The binder covers a surface made mostly of loops, where exposed hydrophobic side chains lie among charged ones. That surface belongs to the anaerobic ribonucleoside-triphosphate reductase-activating protein, and the binder is a 63-residue miniprotein with two helices and a tail. All structures and outcomes here are computed predictions, not assay results.

Target sequence: MDLRIAGIIKESIVDGPGIRLVVFAQGCKHHCPGCHNPETHSFTGGKLVSIASIMEMVKSNPLLDGLSFSGGEPFEQAKMFAELAKMAKALKLSIVTYTGYTYEEIIARKNPGWEELLSQTDLLIDGKYDISRKNLLLRFRGSENQRIIDLNKTMKEKTLVLWD

Starting binder: GEKERRIARLLREYREARRELRREFAAAKGDPREQRRIKDAYTPYMEEIFKELAKLGYDPPRQ

The predicted pose of the binder on its target:
Amino acid sequence: MDLRIAGIIKESIVDGPGIRLVVFAQGCKHHCPGCHNPETHSFTGGKLVSIASIMEMVKSNPLLDGLSFSGGEPFEQAKMFAELAKMAKALKLSIVTYTGYTYEEIIARKNPGWEELLSQTDLLIDGKYDISRKNLLLRFRGSENQRIIDLNKTMKEKTLVLWD
Amino acid sequence: GEKERRIARLLREYREARRELRREFAAAKGDPREQRRIKDAYTPYMEEIFKELAKLGYDPPRQ
């Protein structure tokens, strides 16, 4: 069971709450102007890495609070990211997923793999990066149009709940 | 230049804070409440360092 990834940051304090290991997906269709990760757009770039080997990195660092999925577009590999998320959550680690889609677009797809990744995600940071709304003071997101959605509360309350 | 020197200082401060965090966390092995308290004490400071780095245009390298 492999993911195509552009890379990993083993410890990040800026890609979600707490201390996180960040997996950068390879492959993205969004092509946002000013994208922070243009090298991640190709679907044939990057490297194949097993989710077991990612979990070995995770287990080697007891400081981690969770994993963040970022890079290109994690939902293009939703089934494999969902499996990685399940393994991490079994260790009581939280999951943050970045996406260029909106929450509304994701649920409207009715894709079982996408629904599984959502069900394993604690915070969804949705929306395309928009350089015209860039704001360096924002926590964990790069532009003002992006949202941080508390998926646990959103599912419980059956209405979109922003994280704060 | 001056920007690069500021980045280097901030990265040094970050590495020092992270080293201290690792030491205190390891010393609290077996005490999850204390380990959580230690992480909570260091996280706002480390996050503030990265906010300053972002203002300077720093982009962390990936592996």

## Position 50

What does Phe50Met do in the binder's second helix? Predicted binding is essentially unchanged. Methionine lies against the target's Ile13 and Val14 just as phenylalanine does, suggesting that an aromatic ring is optional here. The starting design remains the running best.

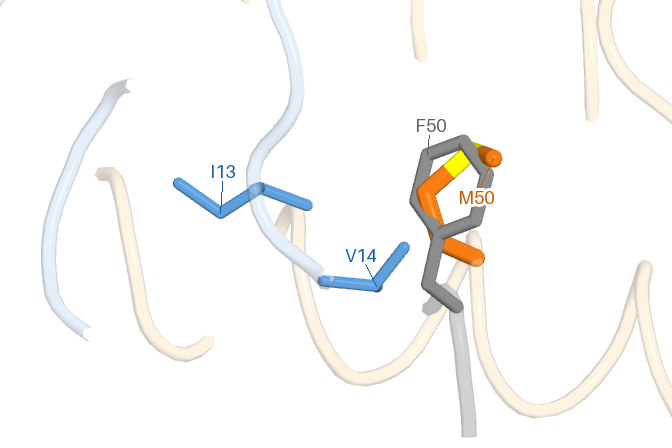
Phe50Met beside target Ile13 and Val14, with the old side chain gray, the new one orange and target residues blue. Throughout, dashed lines are the polar contacts of just the one model drawn; some don't hold up in repeat predictions, and the text doesn't count them.

## Position 62

How does Arg62Lys fare in the tail? It leaves predicted binding about where it was. Lysine keeps the positive charge and the packing against target Ile9 and Phe24. A hydrogen bond to target Asn37 disappears at little apparent cost, and arginine stays.

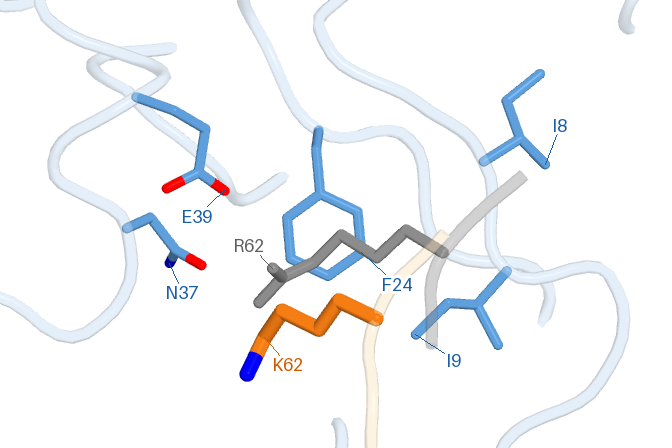
Arg62Lys with target Ile9, Phe24 and Asn37.

## Positions 21, 47 and 50

What happens with Leu21Val/Glu47Pro/Phe50Arg, spread across both helices? Predicted binding is greatly reduced, and the mutant has no reliable placement on the target. The original residues cover target Leu63, Ile13 and Val14, and Glu47 pairs with target Arg139. Proline may disrupt the helix, while arginine brings charge to a hydrophobic patch, but no single replacement can be blamed.

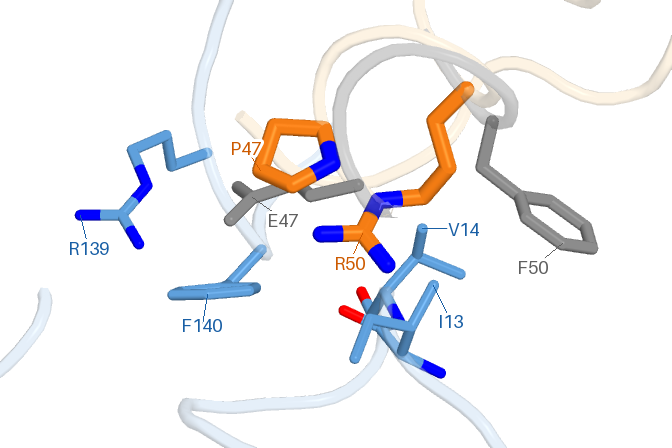
Phe50Arg and Glu47Pro laid onto the earlier pose, near target Ile13, Val14 and Arg139.

## Position 25

What is the effect of Phe25Met in the first helix? The modelled interface deteriorates. Phenylalanine spans target Pro62 and Leu63, whereas methionine reaches only Leu63. A broad ring seems to cover this pair better than a flexible chain does, so it is retained.

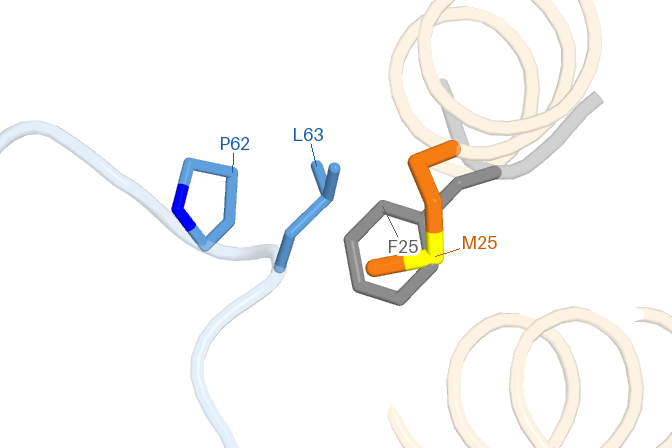
Phe25Met beside target Pro62 and Leu63.

## Position 39

How does the second helix respond to Lys39Val? Predicted binding is reduced. Lysine does three jobs: it rests against target Leu63, hydrogen-bonds to that residue's backbone and forms a salt bridge with target Asp65. Valine, short and uncharged, trades all three for contact with target Ile19, apparently a poor exchange.

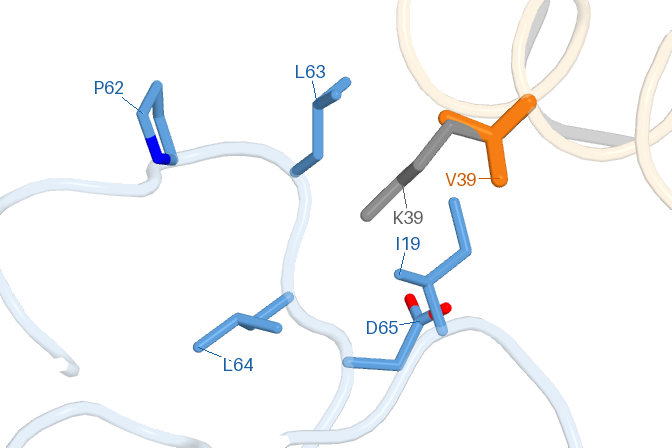
Lys39Val with target Ile19, Leu63 and Asp65.

## Position 43

What comes of Thr43Ile, also in the second helix? Predicted binding is improved. Threonine touches target Ile13, while isoleucine settles against target Gly18 and Ile19, where a larger, nonpolar side chain plausibly fits better. The tail also gains salt bridges, from Asp59 to target Lys134 and from Arg62 to target Asp15. This mutant becomes the running best.

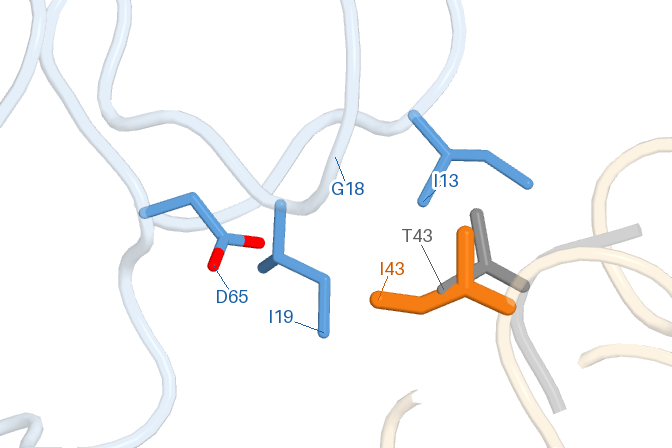
Thr43Ile among target Ile13, Gly18 and Ile19.

## Position 39 again

Where does Lys39Thr leave the design? The modelled interface deteriorates. Threonine only grazes target Ile19 and Leu63, losing both the backbone hydrogen bond and the salt bridge to target Asp65. Together with valine, this suggests that the position needs lysine's reach and charge, which a hydroxyl cannot supply.

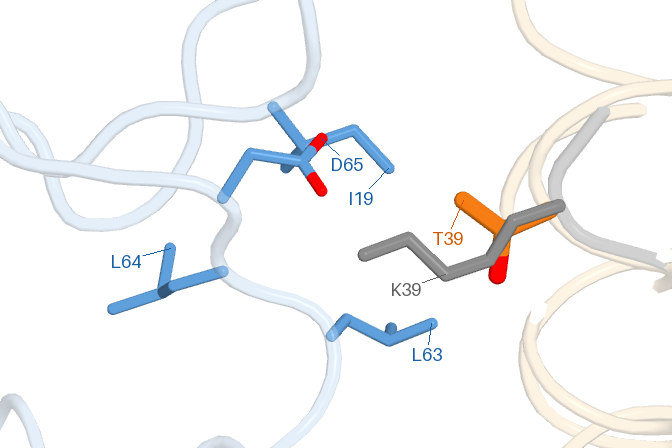
Lys39Thr near target Ile19, Leu63 and Asp65.

## Position 61

What does Pro61Asn do to the tail? The modelled interface improves. Proline has no lasting contact, but asparagine lies against target His36. Nearby, the binder's Pro60 meets target Val14, and Arg62 gives up target Asp15 and Asn37 while bonding to the backbone of target Gly34, though it also nears the like-charged target Lys134. Removing a rigid proline may let the tail settle differently. Asn61 joins Ile43 in the running best.

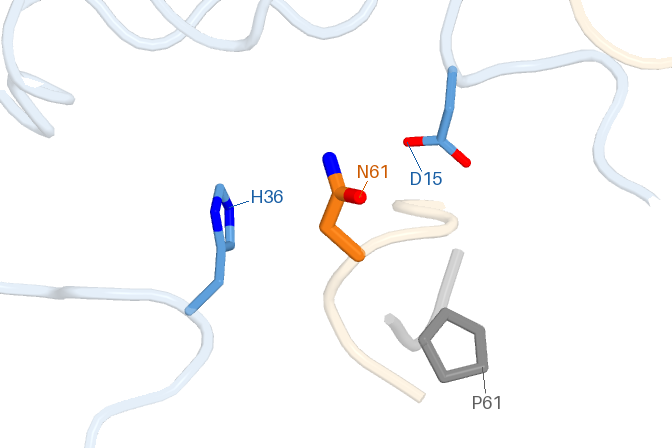
Pro61Asn near target Asp15 and His36, with the old binder laid onto the new pose.

## Position 25 again

How does Phe25Glu compare with the running best? Predicted binding is sharply reduced. Like methionine, glutamate keeps target Leu63 and loses target Pro62. It also puts a negative charge against a nonpolar surface, where the cost of shedding water may explain the larger setback.

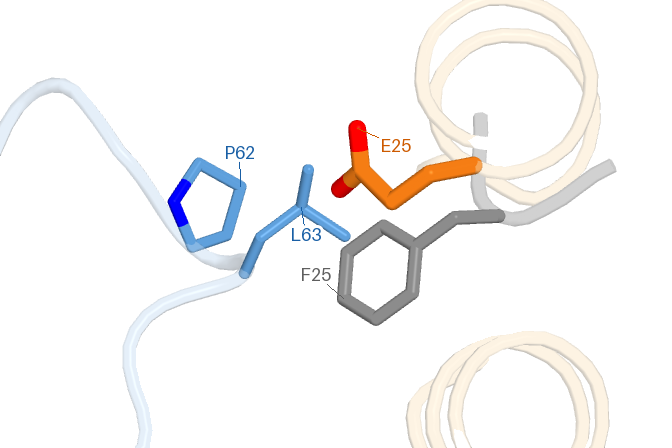
Phe25Glu next to target Pro62 and Leu63.

## Position 23

What follows from Arg23Ala in the first helix? Predicted binding is effectively unchanged. Neither side chain makes sustained contact with the target, so shortening this one removes nothing obvious from the interface. The replacement is not carried forward.

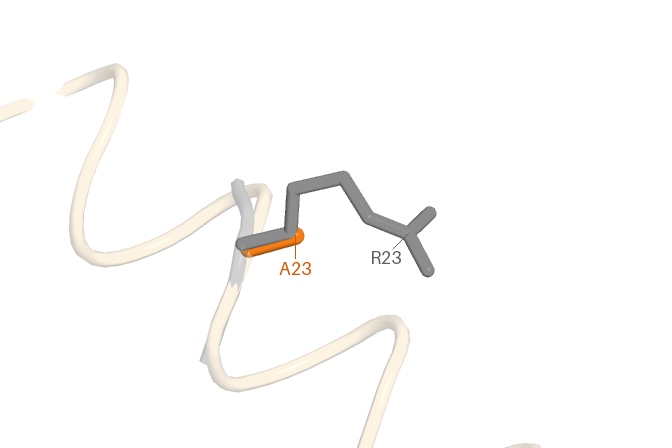
Arg23Ala, with no target residue close enough to draw.

## Position 58

What about Tyr58Met, near the start of the tail? The modelled interface deteriorates severely. Tyrosine only brushes target Leu136, and methionine has no persistent contact, so direct packing hardly explains the drop. However, the binder's Ala54 loses target Leu136, and Arg62 loses target Gly34 and His36. Tyrosine may help hold this end of the binder in place.

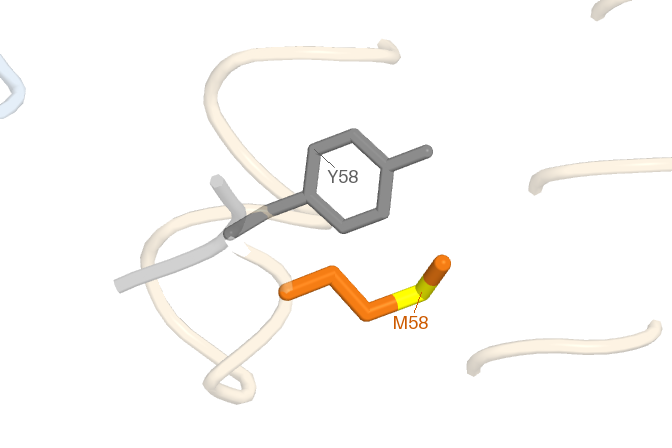
Tyr58Met, with no target residue within drawing range.

## Position 18

How does Arg18Trp play out in the first helix? Predicted binding stays about level. Arginine's salt bridge to target Glu11 gives way to a large ring lying across target Glu11, Ile13 and Ile19. Elsewhere, the binder's Lys39 gains a contact while Arg22, Glu47 and Pro60 lose packing. Gains and losses seem to cancel, and the running best stands.

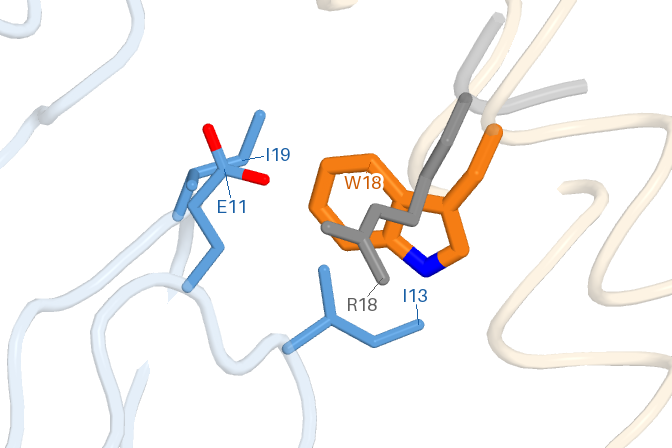
Arg18Trp with target Glu11, Ile13 and Ile19.

## Positions 18, 54 and 63

What does the combination Arg18Trp/Ala54Arg/Gln63Asn do? Predicted binding is improved. Tryptophan again covers target Glu11, Ile13 and Ile19. Arg54 leans on target Leu136, as alanine did, and binder position 63 has no regular contact before or after. In the tail, Asn61 gains target Ile9 and Arg62 bonds to the backbone of target His36.

Tryptophan alone made little difference, so the gain seems to need at least one of the other replacements, though the contacts do not reveal which. All three enter the running best.

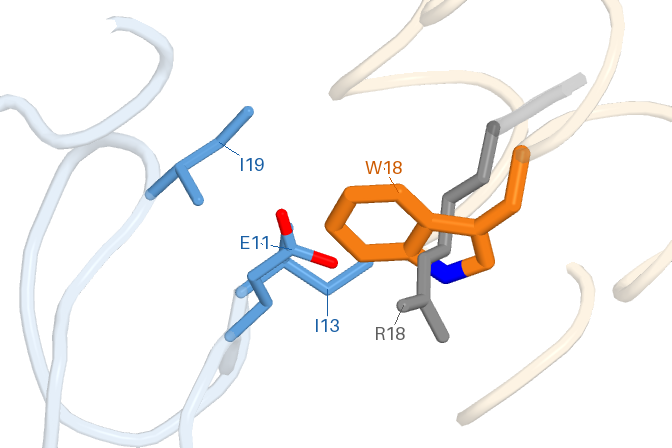
Arg18Trp in the triple mutant, with target Glu11, Ile13 and Ile19.

## Position 21

How does the first helix take Leu21Asp? Predicted binding is drastically reduced, with no dependable bound arrangement. By now leucine only skims target Ile19 and Leu63, so lost contact seems too small an explanation. Aspartate is charged and a poor helix former, and may unsettle both this hydrophobic region and the binder's fold.

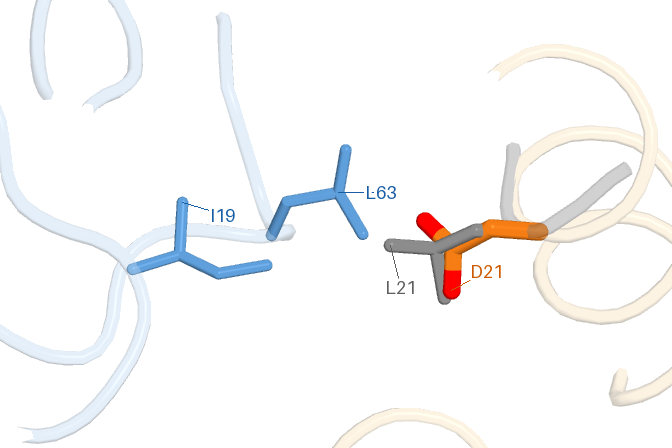
Leu21Asp laid onto the earlier pose, near target Ile19 and Leu63.

## Back to position 25

What results from Phe25Ser? The modelled interface deteriorates. Little serine loses target Pro62 and scarcely reaches target Leu63. Methionine, glutamate and serine all give up the Pro62 contact, which supports the idea that the ring's breadth matters.

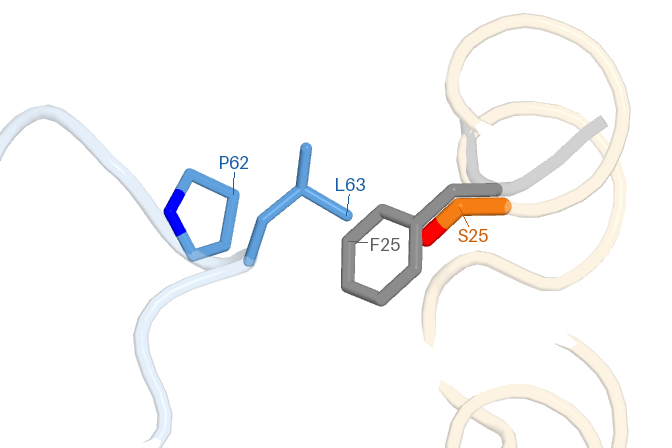
Phe25Ser near target Pro62 and Leu63.

## Back to position 50

What difference does Phe50Thr make? Predicted binding is largely unchanged. In the running best, phenylalanine touches only target Val14, and threonine does the same. The binder's Arg54 adds a backbone bond to target Leu136, and Asn61 meets target Val14. The position appears tolerant, but Phe50 stays.

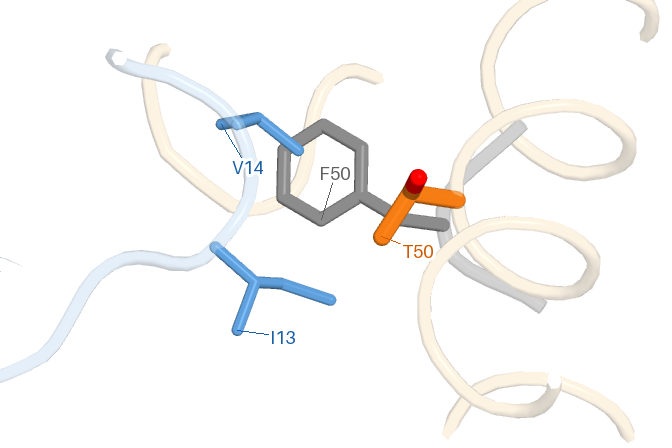
Phe50Thr beside target Ile13 and Val14.

## Positions 6, 60 and 62

How does Arg6Glu/Pro60Val/Arg62His fare, in the first helix and tail? Predicted binding is reduced. Position 6 stays clear of the target, while Val60 gains target Val14. Arginine at 62 hydrogen-bonds to target His36 and Asn37 and pairs with target Glu39. Histidine keeps a bond to Asn37 but otherwise turns to target Ile9, Asp15 and Phe24. The lost salt bridge may matter, but the whole binder shifts and the three effects cannot be separated.

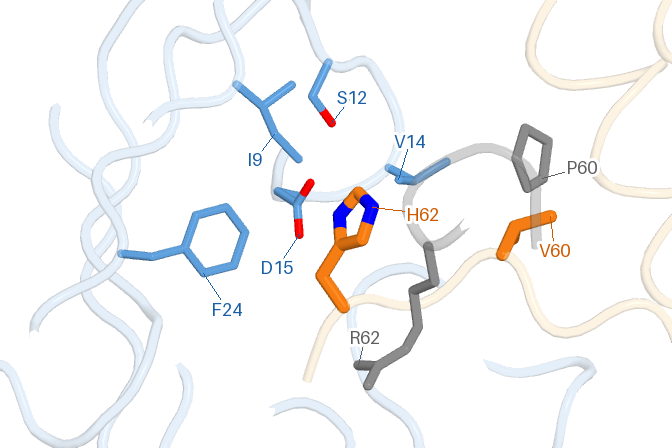
Arg62His and Pro60Val near target Ile9, Val14, Asp15 and Phe24, with the old binder laid onto the new pose.

## What this target wants

The best design overall carries Arg18Trp/Thr43Ile/Ala54Arg/Pro61Asn/Gln63Asn. Its predicted binding is greatly improved over the start, and its interface is modelled with confidence.

Final binder: GEKERRIARLLREYREAWRELRREFAAAKGDPREQRRIKDAYIPYMEEIFKELRKLGYDPNRN

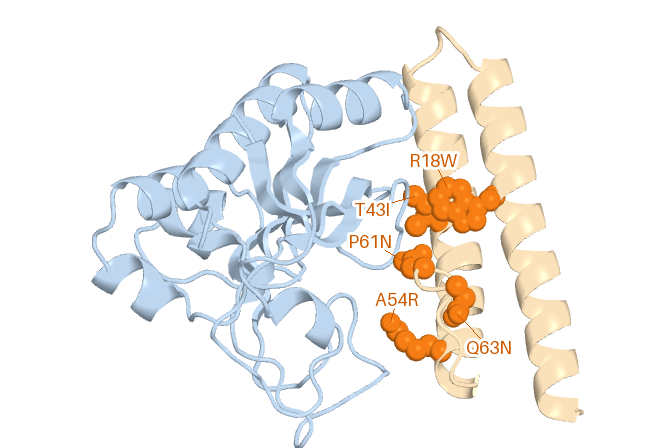
The final complex, with the target pale blue, the binder pale orange and side chains that differ from the start as orange spheres.

The predictions favor hydrophobic cover ringed by charge pairs. On the binder, that means a broad ring at 25 over target Pro62 and Leu63, and a nonpolar side chain such as isoleucine at 43 against target Ile13, Gly18 and Ile19. Position 39 favors lysine, long and positive enough to reach the target's Leu63 backbone and Asp65. The final model also pairs binder Arg22, Arg36 and Glu47 with target Glu11, Asp65 and Arg139, respectively.

Toward the tail, the predictions favor tyrosine at 58 and asparagine over proline at 61. Arginine and lysine did about equally well at 62 in the starting design. Position 18 accepts arginine or tryptophan, 50 accepts phenylalanine, methionine or threonine, and 23 tolerates alanine. Arg54 and Asn63 are supported only as part of a combination.

The predictions argue against acidic residues at binder positions 21 and 25, short side chains at 39, and treating Leu21 or Tyr58 as expendable because they touch the target so lightly.